# Side chain by side chain: a minibinder for FliJ

The target was the flagellar protein FliJ: MTTRALPLNRLVELREREVDRLTADFAAREAMRQRYVGNIERMQALCRESGASGSVSPALAANFAGYKESLIQLAESHRTDLAAHEAQMVVAQQALHQAARGHEVLRQVVEKQAHALQRAEGVREQKRVDDLASQVWLRGRS

The starting design was a 64-residue minibinder: SKLELVDKLIEQVENGRSQLERLLEKNPGDPEAARRLEEEIEEAQETIRFFRVLKKDIEEIESD

In silico complex, binder last:
């Protein structure tokens, strides 16, 4: 009944590093999602600008249909990729959630085990002190 | 491909910008018209910059 029986403490540390890795991975995926969203929104704004504004030049107006068609195709392609990315993020979130939950459960087990060992060690030490006092008491009678 | 579409969009806006620059250099004689052309050229430049950033984003995404 020693703390050396706790390969679990090392496992808690390993599980924590795994949670940190998955957290960083998910954060990177969220940053990518925001890039997709921002790019799509800008492309949609460019589509709206290309005919509704009084600032459209004659040169750009002459190319309007081909330009807008290419822009719509690119935005639609980007939306498809965003949807695929979001599906991957659901899986990544589930993996992170499971890892975090498993880490917390293991951490609590290690904490309870460490507390129980501290109590057992305190009881053992108190017994040694009590035994020594009894020996001193018995010798003094004589 | 998305990269082909982006390259085509960049070319289209660059061609439009060049046409606007030629109109401005012919000196329209009207200061307000010149100012409007300068604004349109600036907007074309901003659009080209966006597409170049978008191209880099697509290249990064597809390298995954």
């Amino acid at each position: 009944m020693t703390t050396r029986a706790l390969p679990l403490n090392r496992l808690v540390e390993l599980r924590e590093r795994e949670v940190d890795r998955l957290t960083a991975d998910f954060a990177a995926r969220e940053a990518m999602r925001q890039r997709y969203v921002g790019n799509i929104e800008r492309m949609q704004a460019l589509c709206r600008e290309s005919g509704a504004s009084g600032s459209v030049s004659p040169a750009l107006a002459a190319n309007f249909a081909g330009y807008k068609e290419s822009l719509i195709q690119l935005a639609e392609s980007h939306r498809t990729d965003l949807a695929a990315h979001e599906a991957q993020m659901v899986v990544a979130q589930q993996a992170l959630h499971q890892a975090a939950r498993g880490h917390e459960v293991l951490r609590q087990v290690v904490e309870k085990q460490a507390h129980a060992l501290q109590r057992a060690e305190g009881v053992r030490e108190q017994k040694r002190v009590d035994d020594l006092a009894s020996q001193v008491w018995l010798r003094g009678r004589s | 491909s998305k990269l082909e579409l982006v390259d085509k969009l960049i070319e289209q806006v660059e061609n439009g910008r060049s046409q606007l620059e030629r109109l401005l250099e012919k000196n329209p004689g009207d200061p307000e018209a010149a100012r409007r052309l300068e604004e349109e050229i600036e907007e074309a430049q901003e659009t080209i910059r966006f597409f170049r950033v978008l191209k880099k984003d697509i290249e990064e995404i597809e390298s995954d």

All structures and binding outcomes here are computational predictions, and none has been measured in an experiment.

## The second helix and the start of the first

Round 1 made two replacements in the binder's second helix, E43R and F51N, and the result ranked far lower than the starting design. F51 had nestled against the target's L46, Y67 and L71, whereas the small, polar asparagine only grazed L46 and Y67. R43 hardly reached FliJ. Losing an aromatic ring from a hydrophobic patch was the likelier cause, although neither replacement was tried alone. The starting sequence remained the working design.

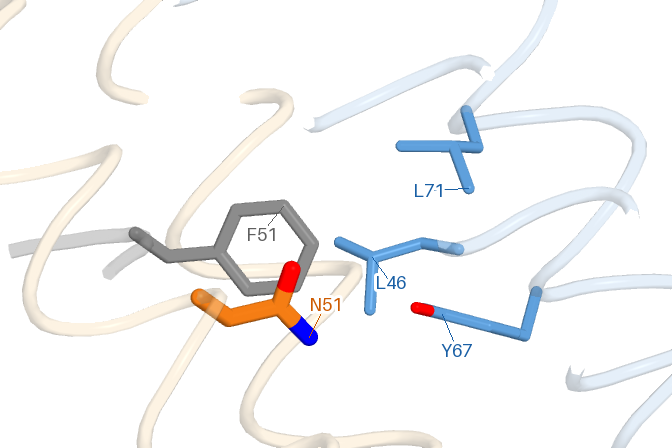
F51N beside FliJ's L46, Y67 and L71, with the old side chain in gray, the new one in orange and target residues in blue. The close-ups each come from a single predicted structure, whose polar contacts are dashed; the text follows the consensus of the predictions, so the two can differ.

Round 2 tried V13G in the first helix, and predicted binding was essentially unchanged. Valine had rested against the target's Y67, while glycine merely brushed its L60. That valine contact appeared dispensable, but removing it brought no gain, so V13 stayed.

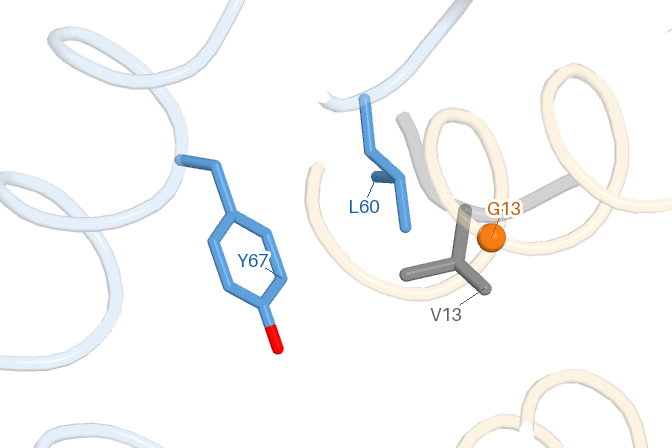
V13G with the target's L60 and Y67.

In round 3, K2T and I61L, at opposite ends of the chain, were predicted to diminish binding and were not kept. K2 had lain along FliJ's L74 and S77 and formed a salt bridge with its D81. The shorter threonine offered only a hydrogen bond to S77. Leucine at 61 retained the contacts with target M32 and Y36, so the larger visible change was at position 2, though either replacement could have contributed.

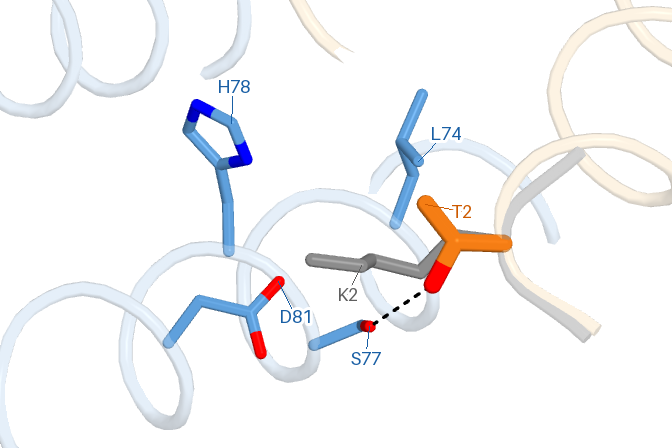
K2T near FliJ's L74, S77, H78 and D81.

Round 4 combined V6K in the first helix with E40L in the second, giving a variant that was less likely to bind, by the model. V6 had made a hydrophobic contact with target L74, which the charged lysine did not maintain. Position 40 only skimmed FliJ, near its S55, before and after. The lost packing or a leucine with little to cover it could explain the drop. Both replacements were discarded.

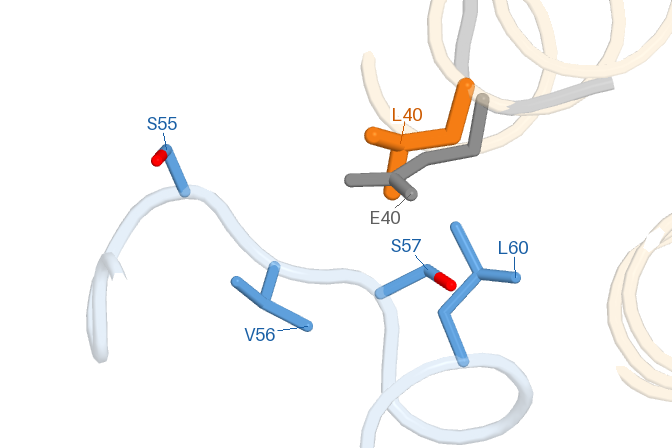
E40L alongside target residues S55, V56, S57 and L60.

## The middle of the binding face and its rim

Round 5 put F50S into the second helix and ranked about level with the working design. The ring had spread across FliJ's N39, R42, M43 and L46, while serine kept only L46. New contacts elsewhere, from binder K2 to target H78 and binder I61 to target R35, may have offset the loss. The working design kept F50.

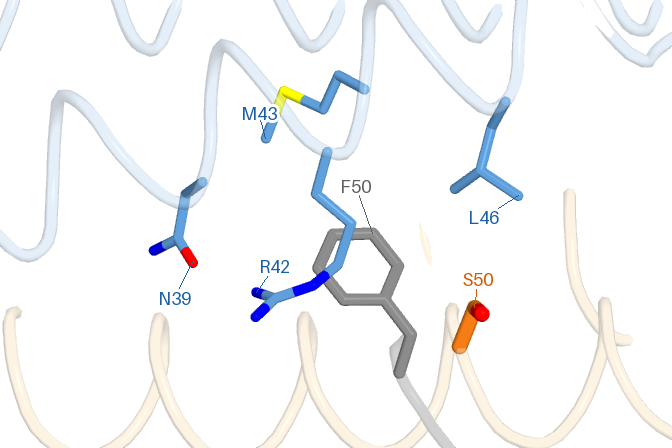
F50S facing the target's N39, R42, M43 and L46.

Round 6 paired L9M in the first helix with E40L and was predicted to destabilize the complex. Methionine preserved leucine's contacts with target Y67, S70 and L71, and also reached L74. Meanwhile, L40 had no lasting partner on FliJ, and binder L54 lost touch with target M43. These mixed changes did not clearly explain the result, although E40L had now appeared in two rejected pairs.

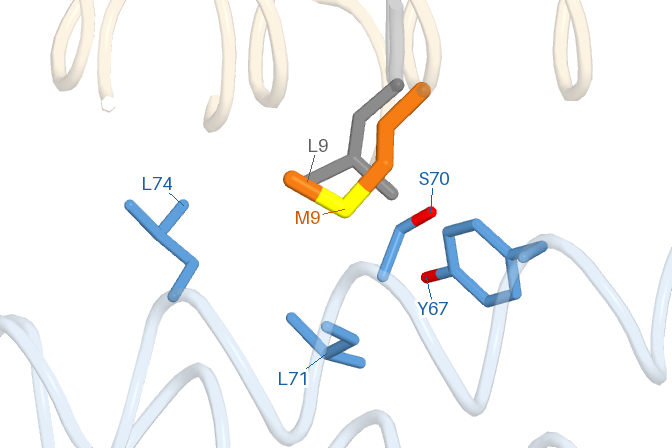
L9M among FliJ's Y67, S70, L71 and L74.

Q12N, in round 7, made no real difference to predicted binding. Shortening this first-helix side chain exchanged packing against target Y67 for a backbone hydrogen bond with target N63. The trade seemed roughly even and was not adopted.

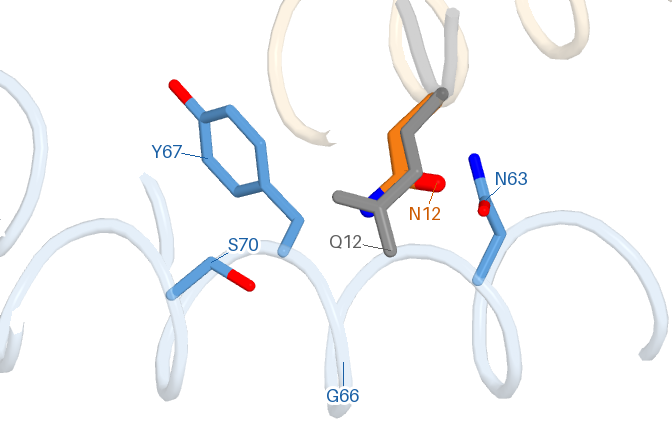
Q12N with target residues N63, G66, Y67 and S70.

Round 8 introduced E43D in the second helix, and the ranking scarcely moved. Neither acid engaged FliJ consistently, so trimming a methylene while keeping the charge presumably changed little at the interface. E43 was retained.

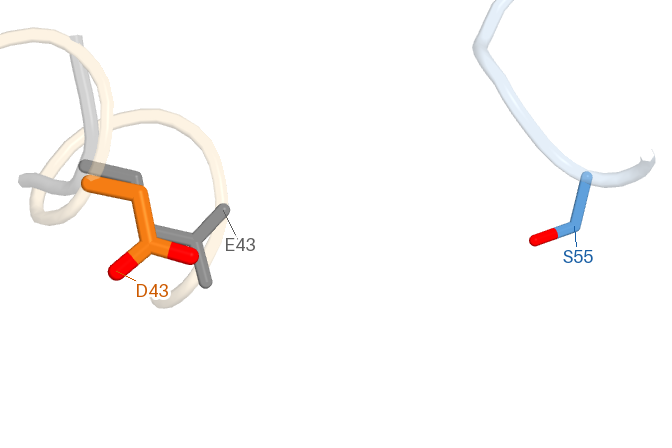
E43D and the target's S55.

Round 9 brought in two arginines, Q12R and E40R, leaving the binder about as likely to bind, by the model. R12 lay against target G66 as well as Y67, something arginine's long aliphatic stem allows, and R40 made only glancing contact with target S55. Positive charge seemed tolerated at this pair of sites, but neither replacement was carried forward.

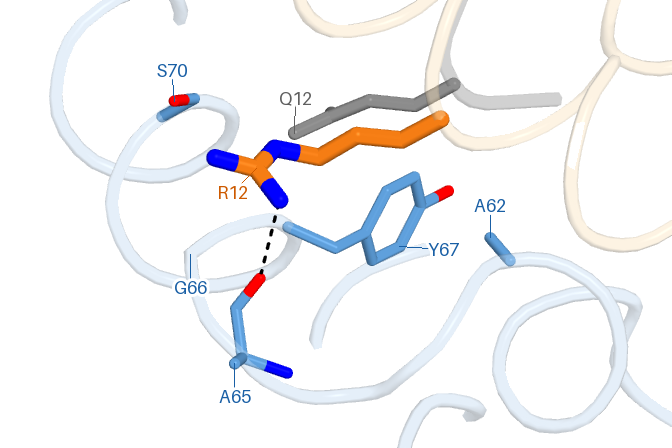
Q12R next to FliJ's A62, A65, G66, Y67 and S70.

## Around FliJ's L74 and Y67

In round 10, the second-helix replacements E40I and L54T were predicted to diminish binding sharply. L54 had bridged two target helices, meeting N39 and M43 on one and L74 and H78 on the other. The smaller, polar threonine only grazed N39, M43 and H78, and I40 found no stable partner. A hydroxyl in a partly hydrophobic site, another greasy residue at 40, or both may have been responsible. The pair was dropped.

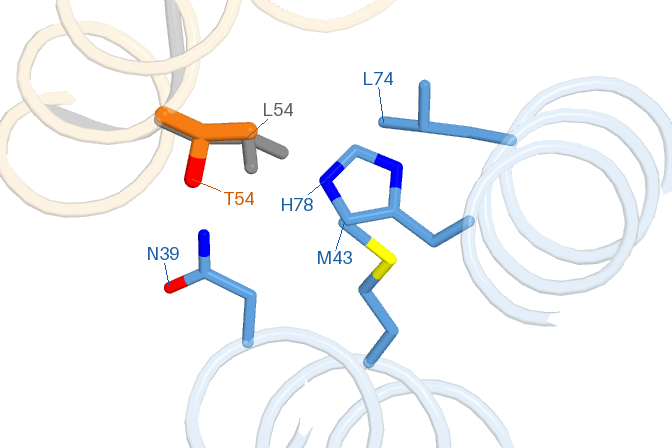
L54T amid target residues N39, M43, L74 and H78.

Round 11 tested K2L with F50L, and the variant ranked far lower. The model could not place this binder on FliJ with any confidence, so there were no new contacts to interpret. Leucine could supply neither K2's charge for target D81 nor F50's broad ring near target M43, but the cause remained unclear, and the working design stood.

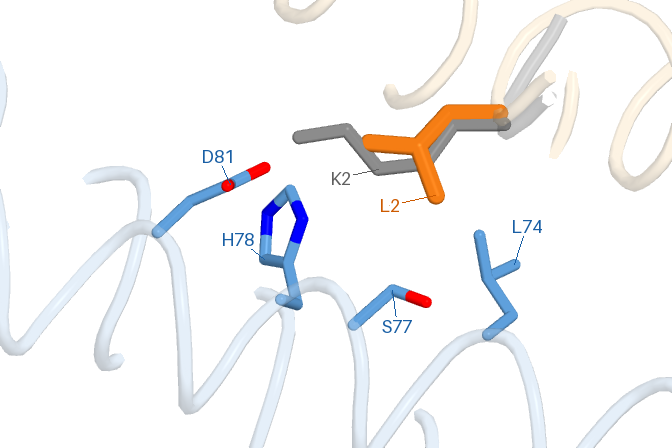
K2L shown with FliJ's L74, S77, H78 and D81.

Round 12 changed two first-helix leucines through L5M and L9Q, which made binding less likely, by the model. M5 held on to target Q73 and L74 but lost S70. Q9 stayed against target Y67 and hydrogen-bonded to its backbone, yet gave up S70 and L71. The new polar bond apparently did not repay the lost packing, and both leucines stayed.

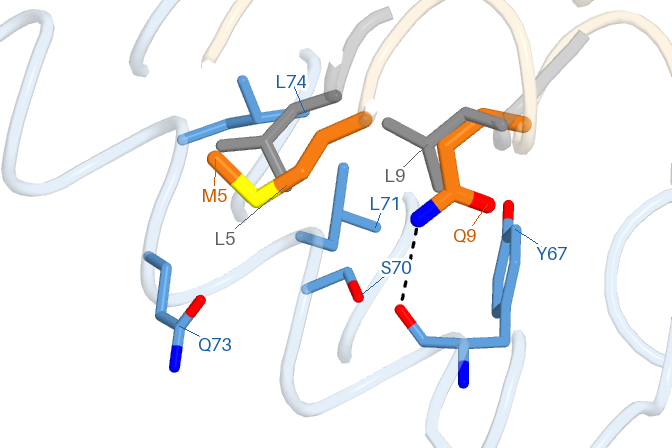
L9Q and L5M opposite the target's Y67, S70, L71, Q73 and L74.

Round 13 tried Q12D alone, and it was predicted to boost binding. Where glutamine had leaned on target Y67, aspartate only brushed L60, G66 and Y67, while binder L9 gained contact with target L74. Shortening alone was an unlikely explanation, since the similarly sized asparagine had been neutral, as had arginine in its pair. The negative charge may have mattered, although no salt bridge appeared to account for it. Q12D entered the working design.

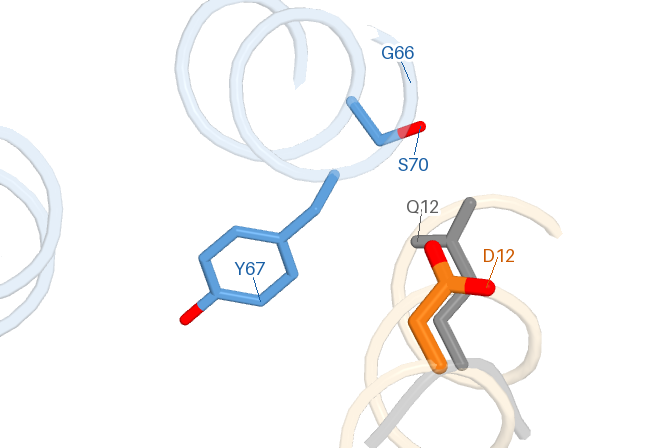
Q12D beside FliJ's G66, Y67 and S70.

Round 14 added K2S and L54V to that design and was predicted to stabilize the complex. Both new side chains touched less of FliJ: S2 lost the salt bridge to D81, and V54 kept N39 but let go of M43 and L74. The end of the second helix, however, gained packing, with binder D57, I58 and E60 meeting target R35, H78 and M32, respectively.

Perhaps a smaller residue at 54 let that end settle closer. Threonine has nearly valine's shape, so the contrast with round 10 could reflect its polarity or the accompanying replacements. K2S and L54V were carried forward together, their separate effects unknown.

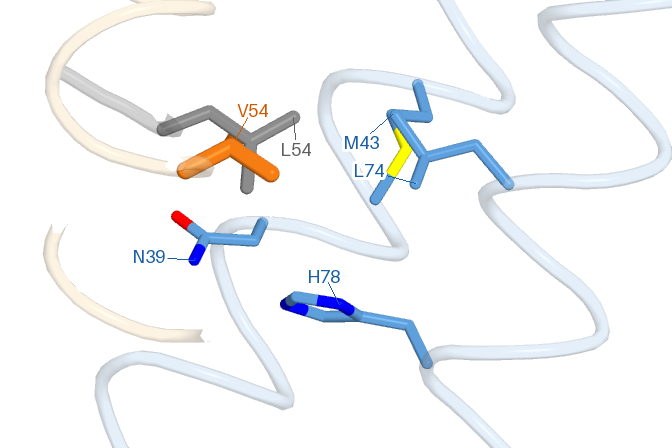
L54V with the target's N39, M43, L74 and H78.

## Along the second helix and the flank of the first

Round 15 made F50L and I58L in the second helix, and the binder became far less likely to bind, by the model. L58 still met target H78, but L50 kept only a faint contact with L46 out of the ring's whole footprint on FliJ. Farther along, binder D57 lost its salt bridge to target R35, and binder E60 and I61 lost target M32 and H85, despite some gains elsewhere. Since serine had been tolerated at 50 in the starting design, ring loss alone was an incomplete explanation, and the pair may have shifted the helix. Neither replacement was kept.

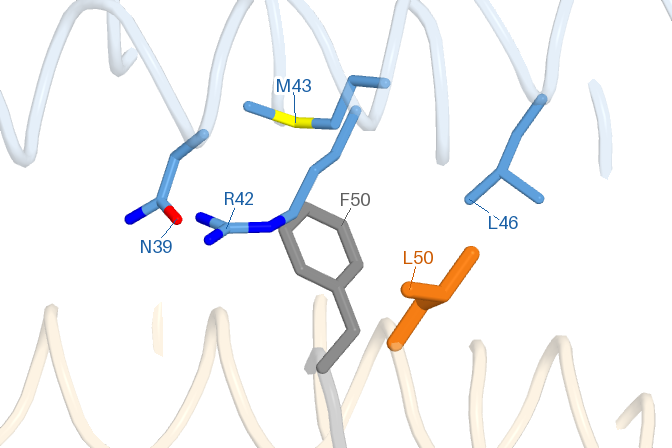
F50L across from FliJ's N39, R42, M43 and L46.

With Q19I in round 16, predicted binding held steady. This first-helix position swapped a slight contact with target A59 for an equally slight one with P58, probably burying too little of the isoleucine to matter. Q19 remained.

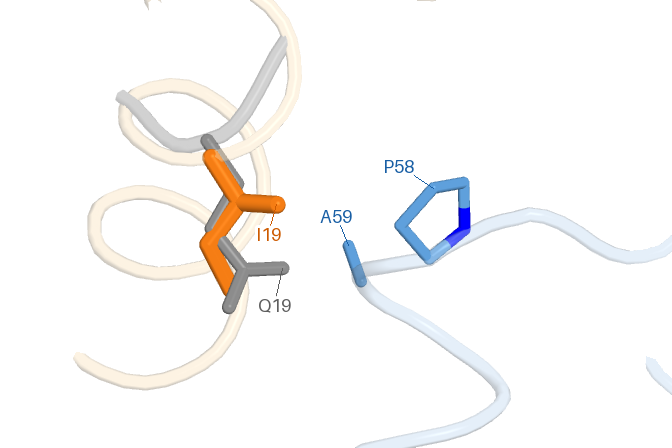
Q19I near target residues P58 and A59.

Round 17 combined L5N and N15Q in the first helix and ranked on a par with the working design. L5 had sat against FliJ's S70, Q73 and L74, which asparagine only skimmed, and position 15 had no regular partner in either form. The packing at 5 thus seemed less important than it looked, though the pair was not adopted.

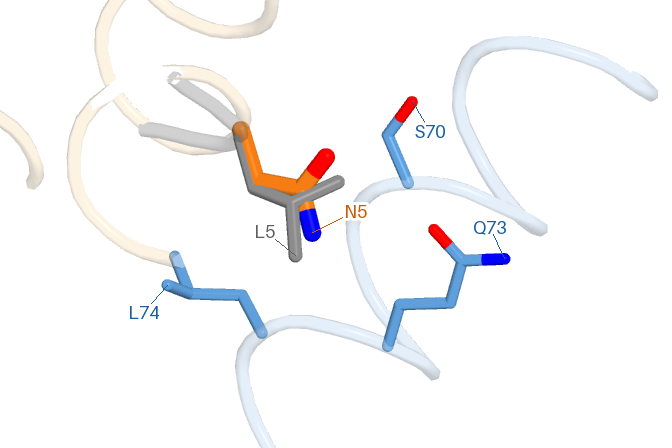
L5N alongside the target's S70, Q73 and L74.

Round 18 tried K8R, also in the first helix, with no appreciable change in predicted stability. Lysine had lightly touched target G66 and S70, and arginine just reached S70. Keeping the same charge at the rim plausibly altered little, so K8 stayed.

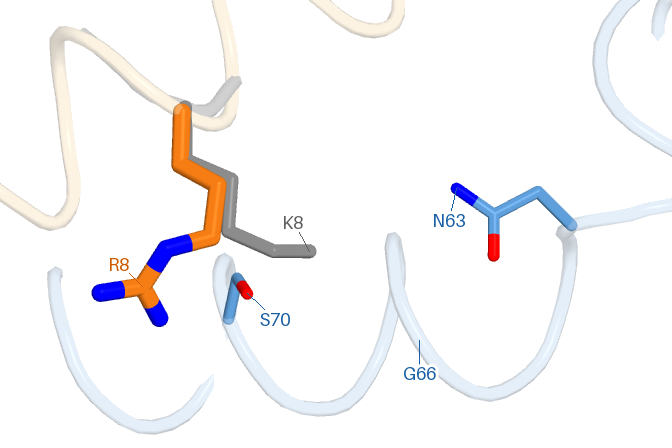
K8R with FliJ's N63, G66 and S70.

## The interface as a whole

The best design carried K2S, Q12D and L54V. It ranked higher than the start, and its interface was predicted with confidence.

Its sequence was: SSLELVDKLIEDVENGRSQLERLLEKNPGDPEAARRLEEEIEEAQETIRFFRVVKKDIEEIESD

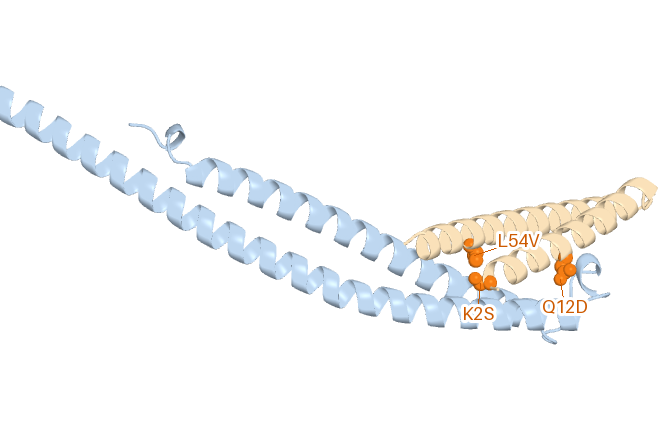
The final complex, with FliJ in pale blue, the binder in pale orange and the side chains that differ from the start as orange spheres.

The predictions favored a hydrophobic face against FliJ's L46, Y67, L71 and L74, supplied by aliphatic side chains at binder positions 6 and 9 and an aromatic one at 51. Polar or charged replacements at these positions all ranked lower, though always in pairs. Binder L5, V13 and F50 could lose contacts at little predicted cost.

Toward the end of the second helix, the favored design set the acids D57 and E60 against target R35, with hydrophobic I58 on target H78 and I61 on target Y36 and H85. The model also preferred aspartate at binder position 12, the only gain traced to a single replacement, and a compact, nonpolar valine at 54 together with serine at 2.

The predictions argued against leucine or isoleucine at binder position 40, leucine at 50 and threonine at 54. Every variant carrying one of these ranked lower, but none was tested alone, so they are best treated as cautions.